# A nanobody against a transposase helix-turn-helix protein

The surface this nanobody covers is mostly helical, with histidines, leucines, a proline and a phenylalanine lying among polar and charged side chains. It belongs to a transposase helix-turn-helix domain-containing protein from Cyanophyceae.

Target sequence: MKNPLHYIHKYPHRTKRLLGIDFQQFLQLLEQAELSHTERQAELERQKVRINAKGGGRKPLLSVAEEVCLCLFYLRHYPTFEVLGLQFGVSKTEANDTVHYWLKILRVLLPASLRRTCGIKKQ

Starting nanobody: QLQLVESGGGLVQAGGSMRLSCAASGSLGDAEYGWHRQAPGKQRELVAAIYRRVTYYDDSVKGRFTISRDNTKNTVYLQMNSLKVEDTAVYYCARYDLDPSGREYWGQGTQVTVSS

Backbone model:
Amino acid sequence: MKNPLHYIHKYPHRTKRLLGIDFQQFLQLLEQAELSHTERQAELERQKVRINAKGGGRKPLLSVAEEVCLCLFYLRHYPTFEVLGLQFGVSKTEANDTVHYWLKILRVLLPASLRRTCGIKKQ
Amino acid sequence: QLQLVESGGGLVQAGGSMRLSCAASGSLGDAEYGWHRQAPGKQRELVAAIYRRVTYYDDSVKGRFTISRDNTKNTVYLQMNSLKVEDTAVYYCARYDLDPSGREYWGQGTQVTVSS
């Protein structure tokens, strides 16, 4: 089953409906997200903190692009974490952790107007 | 009107390599380009896409296919390595404009046939 990242590359005009920002905004966000992710991983390594502590280090199942897409999809639709995990091929725990990790980063990366559009605004 | 013309398809043995080209009639511009394929009896599916330096690959082709663009030649490429019989399809080049028009452009397609 193809995940939502596949669909927005196949149907870019549907991105705003699916994720709350348009395709160009999503792709520009991904460039910044890769940099922020690299910086955070380097900081955690300096502190000797493992990000995925389930019995040691494991290769992530999702790319940065898929994880950002997952987080935006969650904020747009508010599916249960089980449904979100099904949509992206991960467990509900992994989906939950992914949302919480990226929400912190996206609040910094996105300007206020786009945070509202993506549903990062508390109302 | 911008036109896209695919070339480079043909017959190739399984395990072989092939490079597809998509020549645009004008500047590639600030748009997303993608390669799609349609096998007999199946729906068209996205294979790979590129916007600036950001690439996307379907899981079925990751590590085997590489999309690239050359702005000086107004051409987008799909390098296909380790070809499998299931890669047999008509391959189409597409462009998606990212301005509010959201205009899409499609080429005519080029046949790729992978024999065992």

All structures and changes in binding here are computed, and none has been checked by measurement. Residues are numbered sequentially along each chain, without an antibody scheme. Each variant is compared with its parent, the best design so far.

## CDR2 and CDR3 on the target's helices

Y56 in the binder's CDR2 lies against target L5, H6 and H9 and hydrogen-bonds to H6. Is the Y56R variant predicted to bind more strongly or more weakly than the parent?

More weakly. No reliable bound arrangement emerges, but a flexible, charged arginine is probably a poor replacement for a flat ring resting on a leucine and histidines.

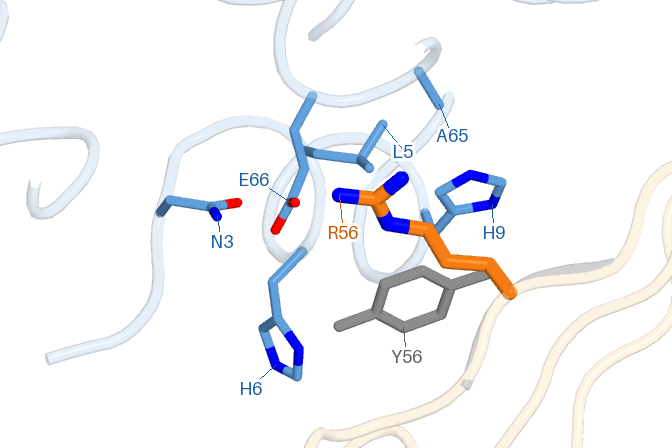
Y56R laid onto the parent's pose near target L5, H6 and H9, with the old side chain gray, the new one orange and target residues blue. The close-ups each come from a single predicted structure, whose polar contacts are dashed; a bond that most other predictions lack is treated as absent in the text.

Binder Y96, in CDR3, rests on target P12 and F23. What does Y96R, combined with Y56R at the L5, H6 and H9 patch, do to the modelled interaction?

The pair loosens it and leaves the binder's placement uncertain. Y56R is already unfavorable alone, so this says little about Y96R.

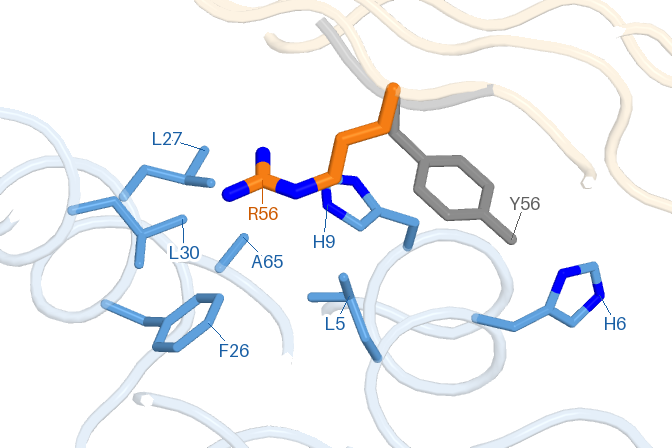
Y56R from the double variant, overlaid on the parent's pose beside target L5, H6 and H9.

Binder R52 in CDR2 grazes target Q28 and E31, while L98 in CDR3 sits against F23 and Q24. Is a variant with R52T and L98Y expected to keep, gain or lose binding?

It is likely to lose binding, and its contacts cannot be assigned. Tyrosine may crowd the leucine's site, or threonine may forfeit an attraction to target E31; the two effects are not separated.

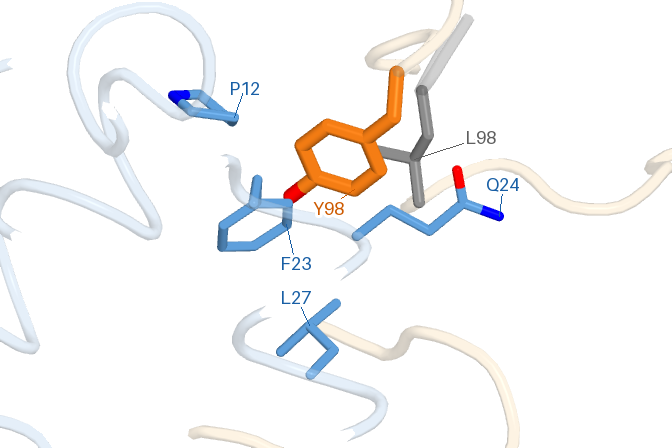
L98Y superimposed on the parent's pose, with target P12, F23, Q24 and L27.

Y96F removes the hydroxyl from the binder ring that touches target P12 and F23. Would dropping it from the panel mean missing a better binder?

No, it is predicted to bind about the same, and the parent stays. F96 still meets P12, though no longer F23, so the hydroxyl seems to add little.

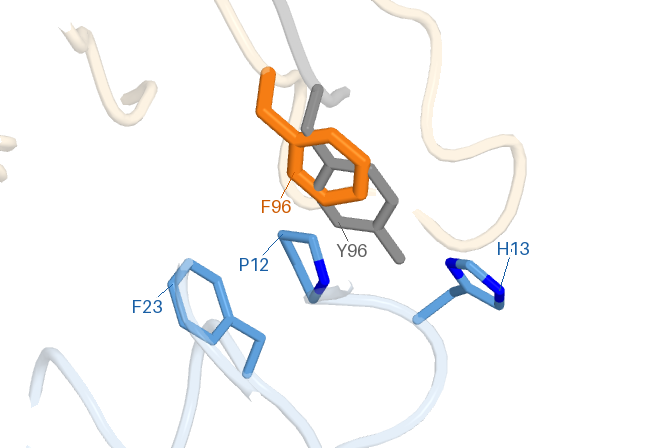
Y96F beside target P12, H13 and F23.

Binder D58 in CDR2 forms a salt bridge with target K2. Does D58Y make a stronger or a weaker binder?

A weaker one in the prediction, with no settled pose. Tyrosine is larger and neutral, and losing the negative charge opposite the lysine is a plausible cause.

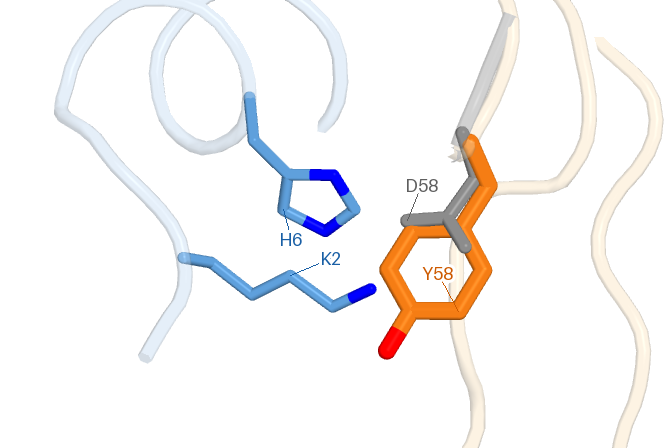
D58Y laid onto the parent's pose near target K2 and H6.

Y56Q puts an amide in place of the binder ring covering target L5, H6 and H9. What does this do to the interaction?

It loosens the predicted interaction, and the new contacts are unclear. Glutamine can hydrogen-bond but, like arginine, has no aromatic face, which suggests that the ring matters.

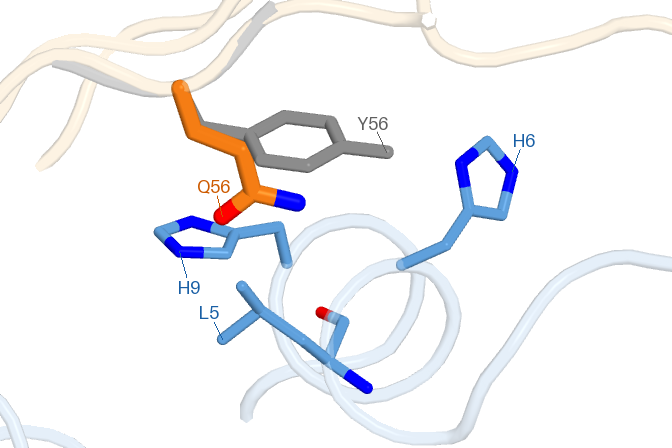
Y56Q overlaid on the parent's pose at target L5, H6 and H9.

D58S puts a small polar residue where the binder's aspartate pairs with target K2. Should we expect binding to hold, rise or fall?

It is likely to fall, and the variant cannot be placed reliably. With both a small and a large neutral residue faring worse, charge looks a better explanation than size.

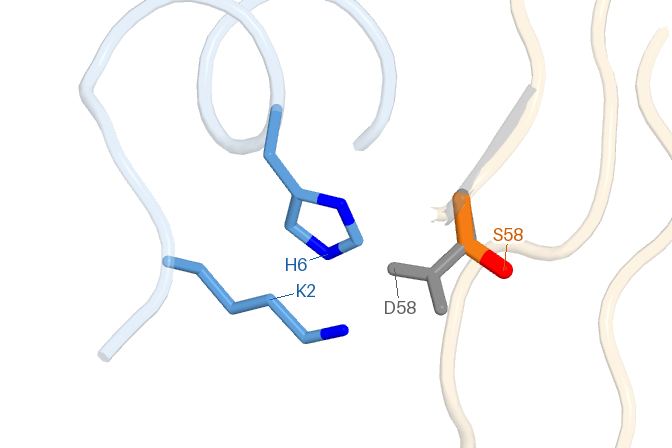
D58S on the parent's pose, with target K2 and H6.

## CDR1 and its neighbors in CDR2

Binder A31 in CDR1 has no lasting contact with the target. Would leaving out A31Y mean overlooking a better binder?

No, predicted binding declines. There is no dependable pose, and the contacts do not explain the loss.

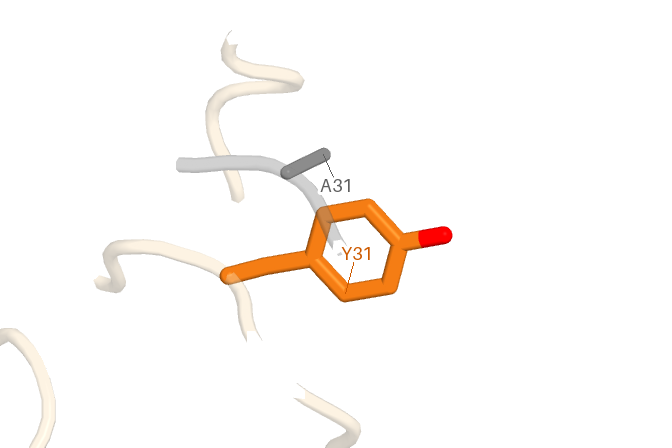
A31Y, with no target residue near enough to be drawn.

Binder D30 in CDR1 only brushes target Q24, whereas D58 pairs with K2. Is the variant with D30G and D58N stronger or weaker than the parent?

It is predicted to be weaker, and its position is unresolved. Asparagine keeps aspartate's shape without its charge, so the loss fits the other substitutions at 58, although glycine could also make CDR1 too flexible.

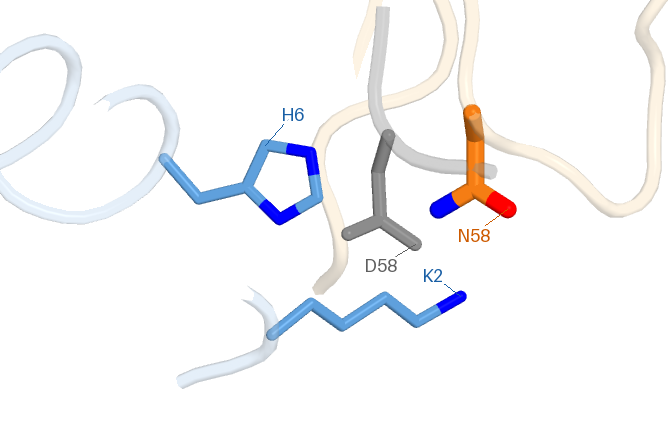
D58N near target K2 and H6.

Binder Y51 in CDR2 leans on target L27. How does Y51R affect the interaction?

The computed interaction loosens, with no clear docking arrangement. Leucine offers a nonpolar surface and nothing to balance a charge, so it probably suits the ring better.

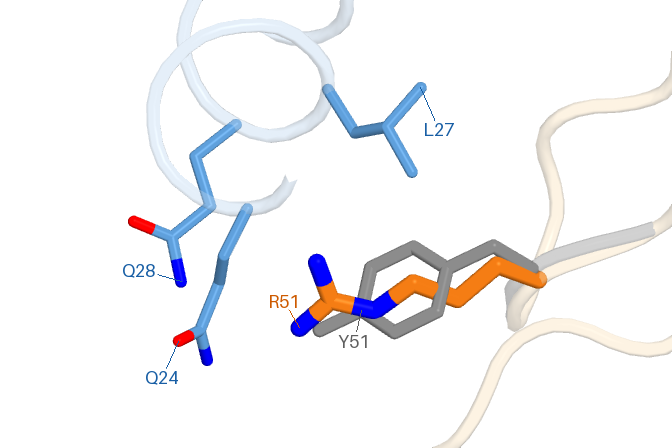
Y51R superimposed on the parent's pose by target Q24, L27 and Q28.

Binder E32 in CDR1 hydrogen-bonds to target H9 and touches F23. Is E32Y expected to keep, gain or lose binding?

It is expected to gain a great deal, and this variant becomes the parent. Y32 retains the hydrogen bond and presses against H9, F23 and L27. Tyrosine appears to suit this mixed site, offering a polar tip to the histidine and a ring, in place of a charge, to the hydrophobic residues.

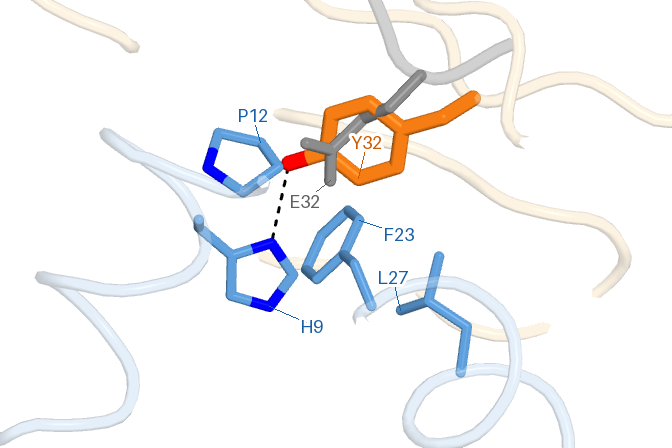
E32Y among target H9, P12, F23 and L27.

## The rim of the site, near target E31 and H13

In this parent, binder R53 in CDR2 forms a salt bridge with target E31, and G102 in CDR3 makes no persistent contact. Would discarding the variant with R53N and G102A cost us a better binder?

No, predicted binding drops sharply, and no trustworthy pose remains. The lost charge pair may be responsible, or alanine may restrict a loop shape that glycine allows.

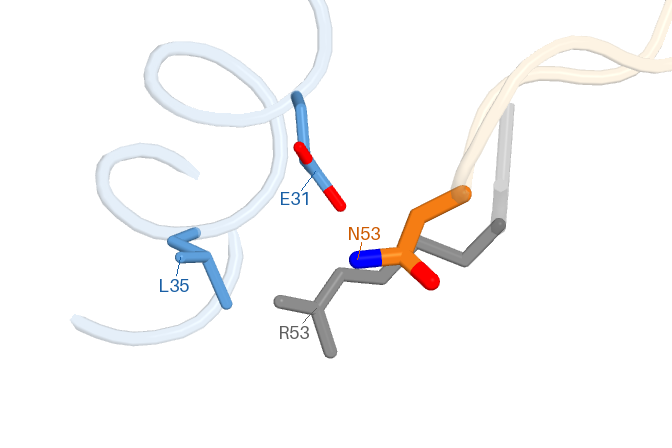
R53N laid onto the parent's pose near target E31 and L35.

G102Y alone puts a large ring at that same binder glycine, which has no regular partner on the target. Is the variant stronger or weaker?

Far weaker, by prediction. Its placement is uncertain, so contacts give no explanation; the loop, with its present neighboring residues, may accommodate a side chain here poorly.

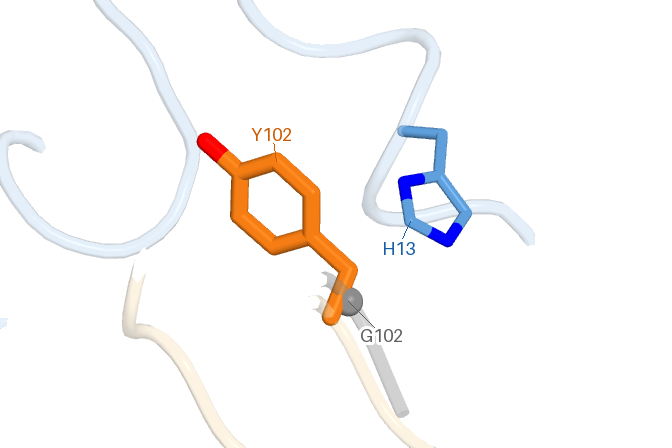
G102Y overlaid on the parent's pose beside target H13.

R53S and D58S replace the binder residues that form salt bridges with target E31 and K2, respectively. What happens to the interaction?

It loosens greatly in the model, leaving no well-defined complex. Losing both charge pairs is the likely reason, though the share due to R53S is unknown.

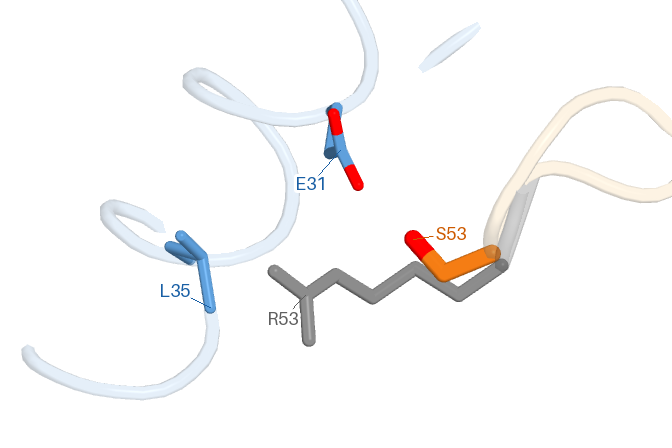
R53S on the parent's pose, with target E31 and L35.

Neither G102 nor R103 in the binder's CDR3 touches the target consistently. Are G102Y and R103T together likely to keep, gain or lose binding?

They are likely to gain binding, and both pass into the new parent. Y102 now lies on target P12 and H13, while T103 has no stable contact. Since G102Y alone is strongly unfavorable, threonine may act indirectly, letting the loop present the ring. R103T is not tested by itself.

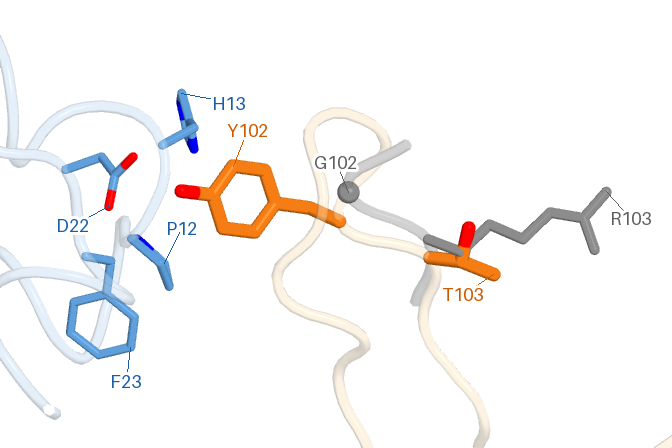
G102Y and R103T with target P12, H13, D22 and F23.

## Around target H6 and H9

Binder Y56 now rests on target H6 and H9, still hydrogen-bonded to H6. Would skipping Y56Q in this parent mean missing a better binder?

No, modelled binding falls steeply, without a convincing pose. The gains in CDR1 and CDR3 apparently cannot make up for the missing ring.

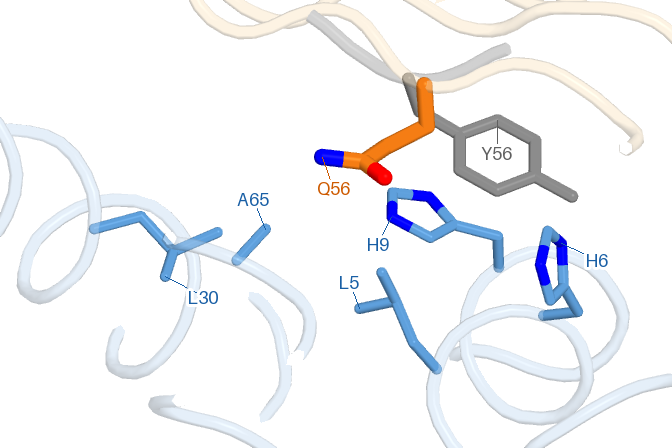
Y56Q near target L5, H6 and H9.

Binder Y96 no longer holds a steady contact with the target in this parent. Is Y96R a stronger or a weaker binder?

It is predicted to be stronger, and it is carried forward. R96 hydrogen-bonds to the backbone of target H9 and lies against P12, probably helped by arginine's long reach. Elsewhere, binder K62 gains a salt bridge with target E66, binder L98 reaches L27, and binder Y102 reaches F23, so a small resettling of the interface may contribute.

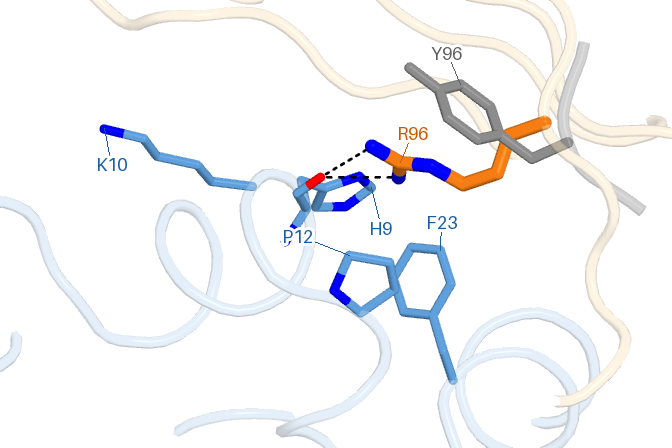
Y96R with target H9, K10, P12 and F23.

Binder Y56 here contacts target L5, H6 and H9 and hydrogen-bonds to H6. What does Y56F do to the interaction?

Nothing notable; the predicted interaction holds, and the parent keeps its tyrosine. F56 preserves the packing on L5, H6 and H9 without the hydrogen bond. Set beside arginine and glutamine, this points to the ring as the useful feature.

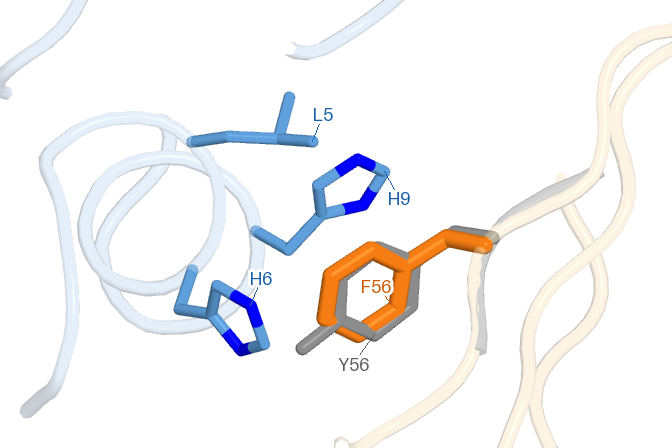
Y56F against target L5, H6 and H9.

## What this target wants from a binder

The best design carries E32Y, Y96R, G102Y and R103T. It is predicted to bind far better than the starting nanobody, with a confidently modelled interface.

Final sequence: QLQLVESGGGLVQAGGSMRLSCAASGSLGDAYYGWHRQAPGKQRELVAAIYRRVTYYDDSVKGRFTISRDNTKNTVYLQMNSLKVEDTAVYYCARRDLDPSYTEYWGQGTQVTVSS

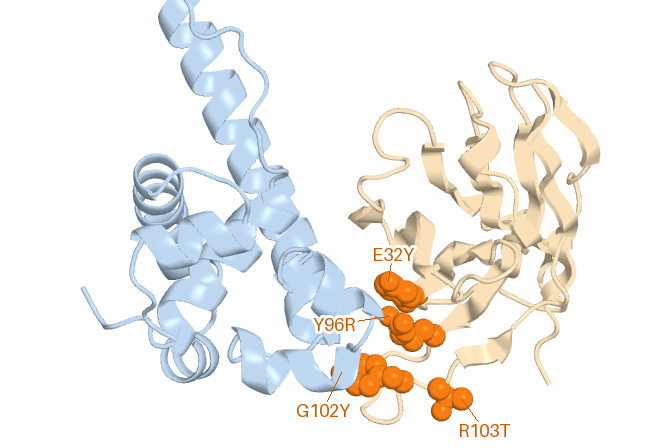
The whole final complex, with the target pale blue, the binder pale orange and side chains that differ from the start as orange spheres.

The predictions favor aromatic rings around target H9: tyrosine at binder position 32, which both packs and hydrogen-bonds, and tyrosine or phenylalanine at 56. Framework L46 also touches this histidine. The target's nonpolar F23, L27 and L30 are covered by uncharged side chains, including binder Y32, Y51, V54 and L98.

In CDR3, the predictions favor tyrosine at 102, over target P12, H13 and F23, when threonine accompanies it at 103. In that setting, arginine at 96 improves on tyrosine and reaches the backbone of target H9.

At the rim, they favor complementary charges, most clearly binder D58 opposite target K2. Binder K62 pairs with target E66, although the like charge of binder D59 sits nearby. Target E31 pairs with a CDR2 arginine, R53 in an earlier parent and R52 in the final design, though neither is tested alone.

For predicted binding, the substitutions to avoid are arginine or glutamine at 56, arginine at 51, a neutral residue at 58, tyrosine at 31, and tyrosine at 102 while R103 remains.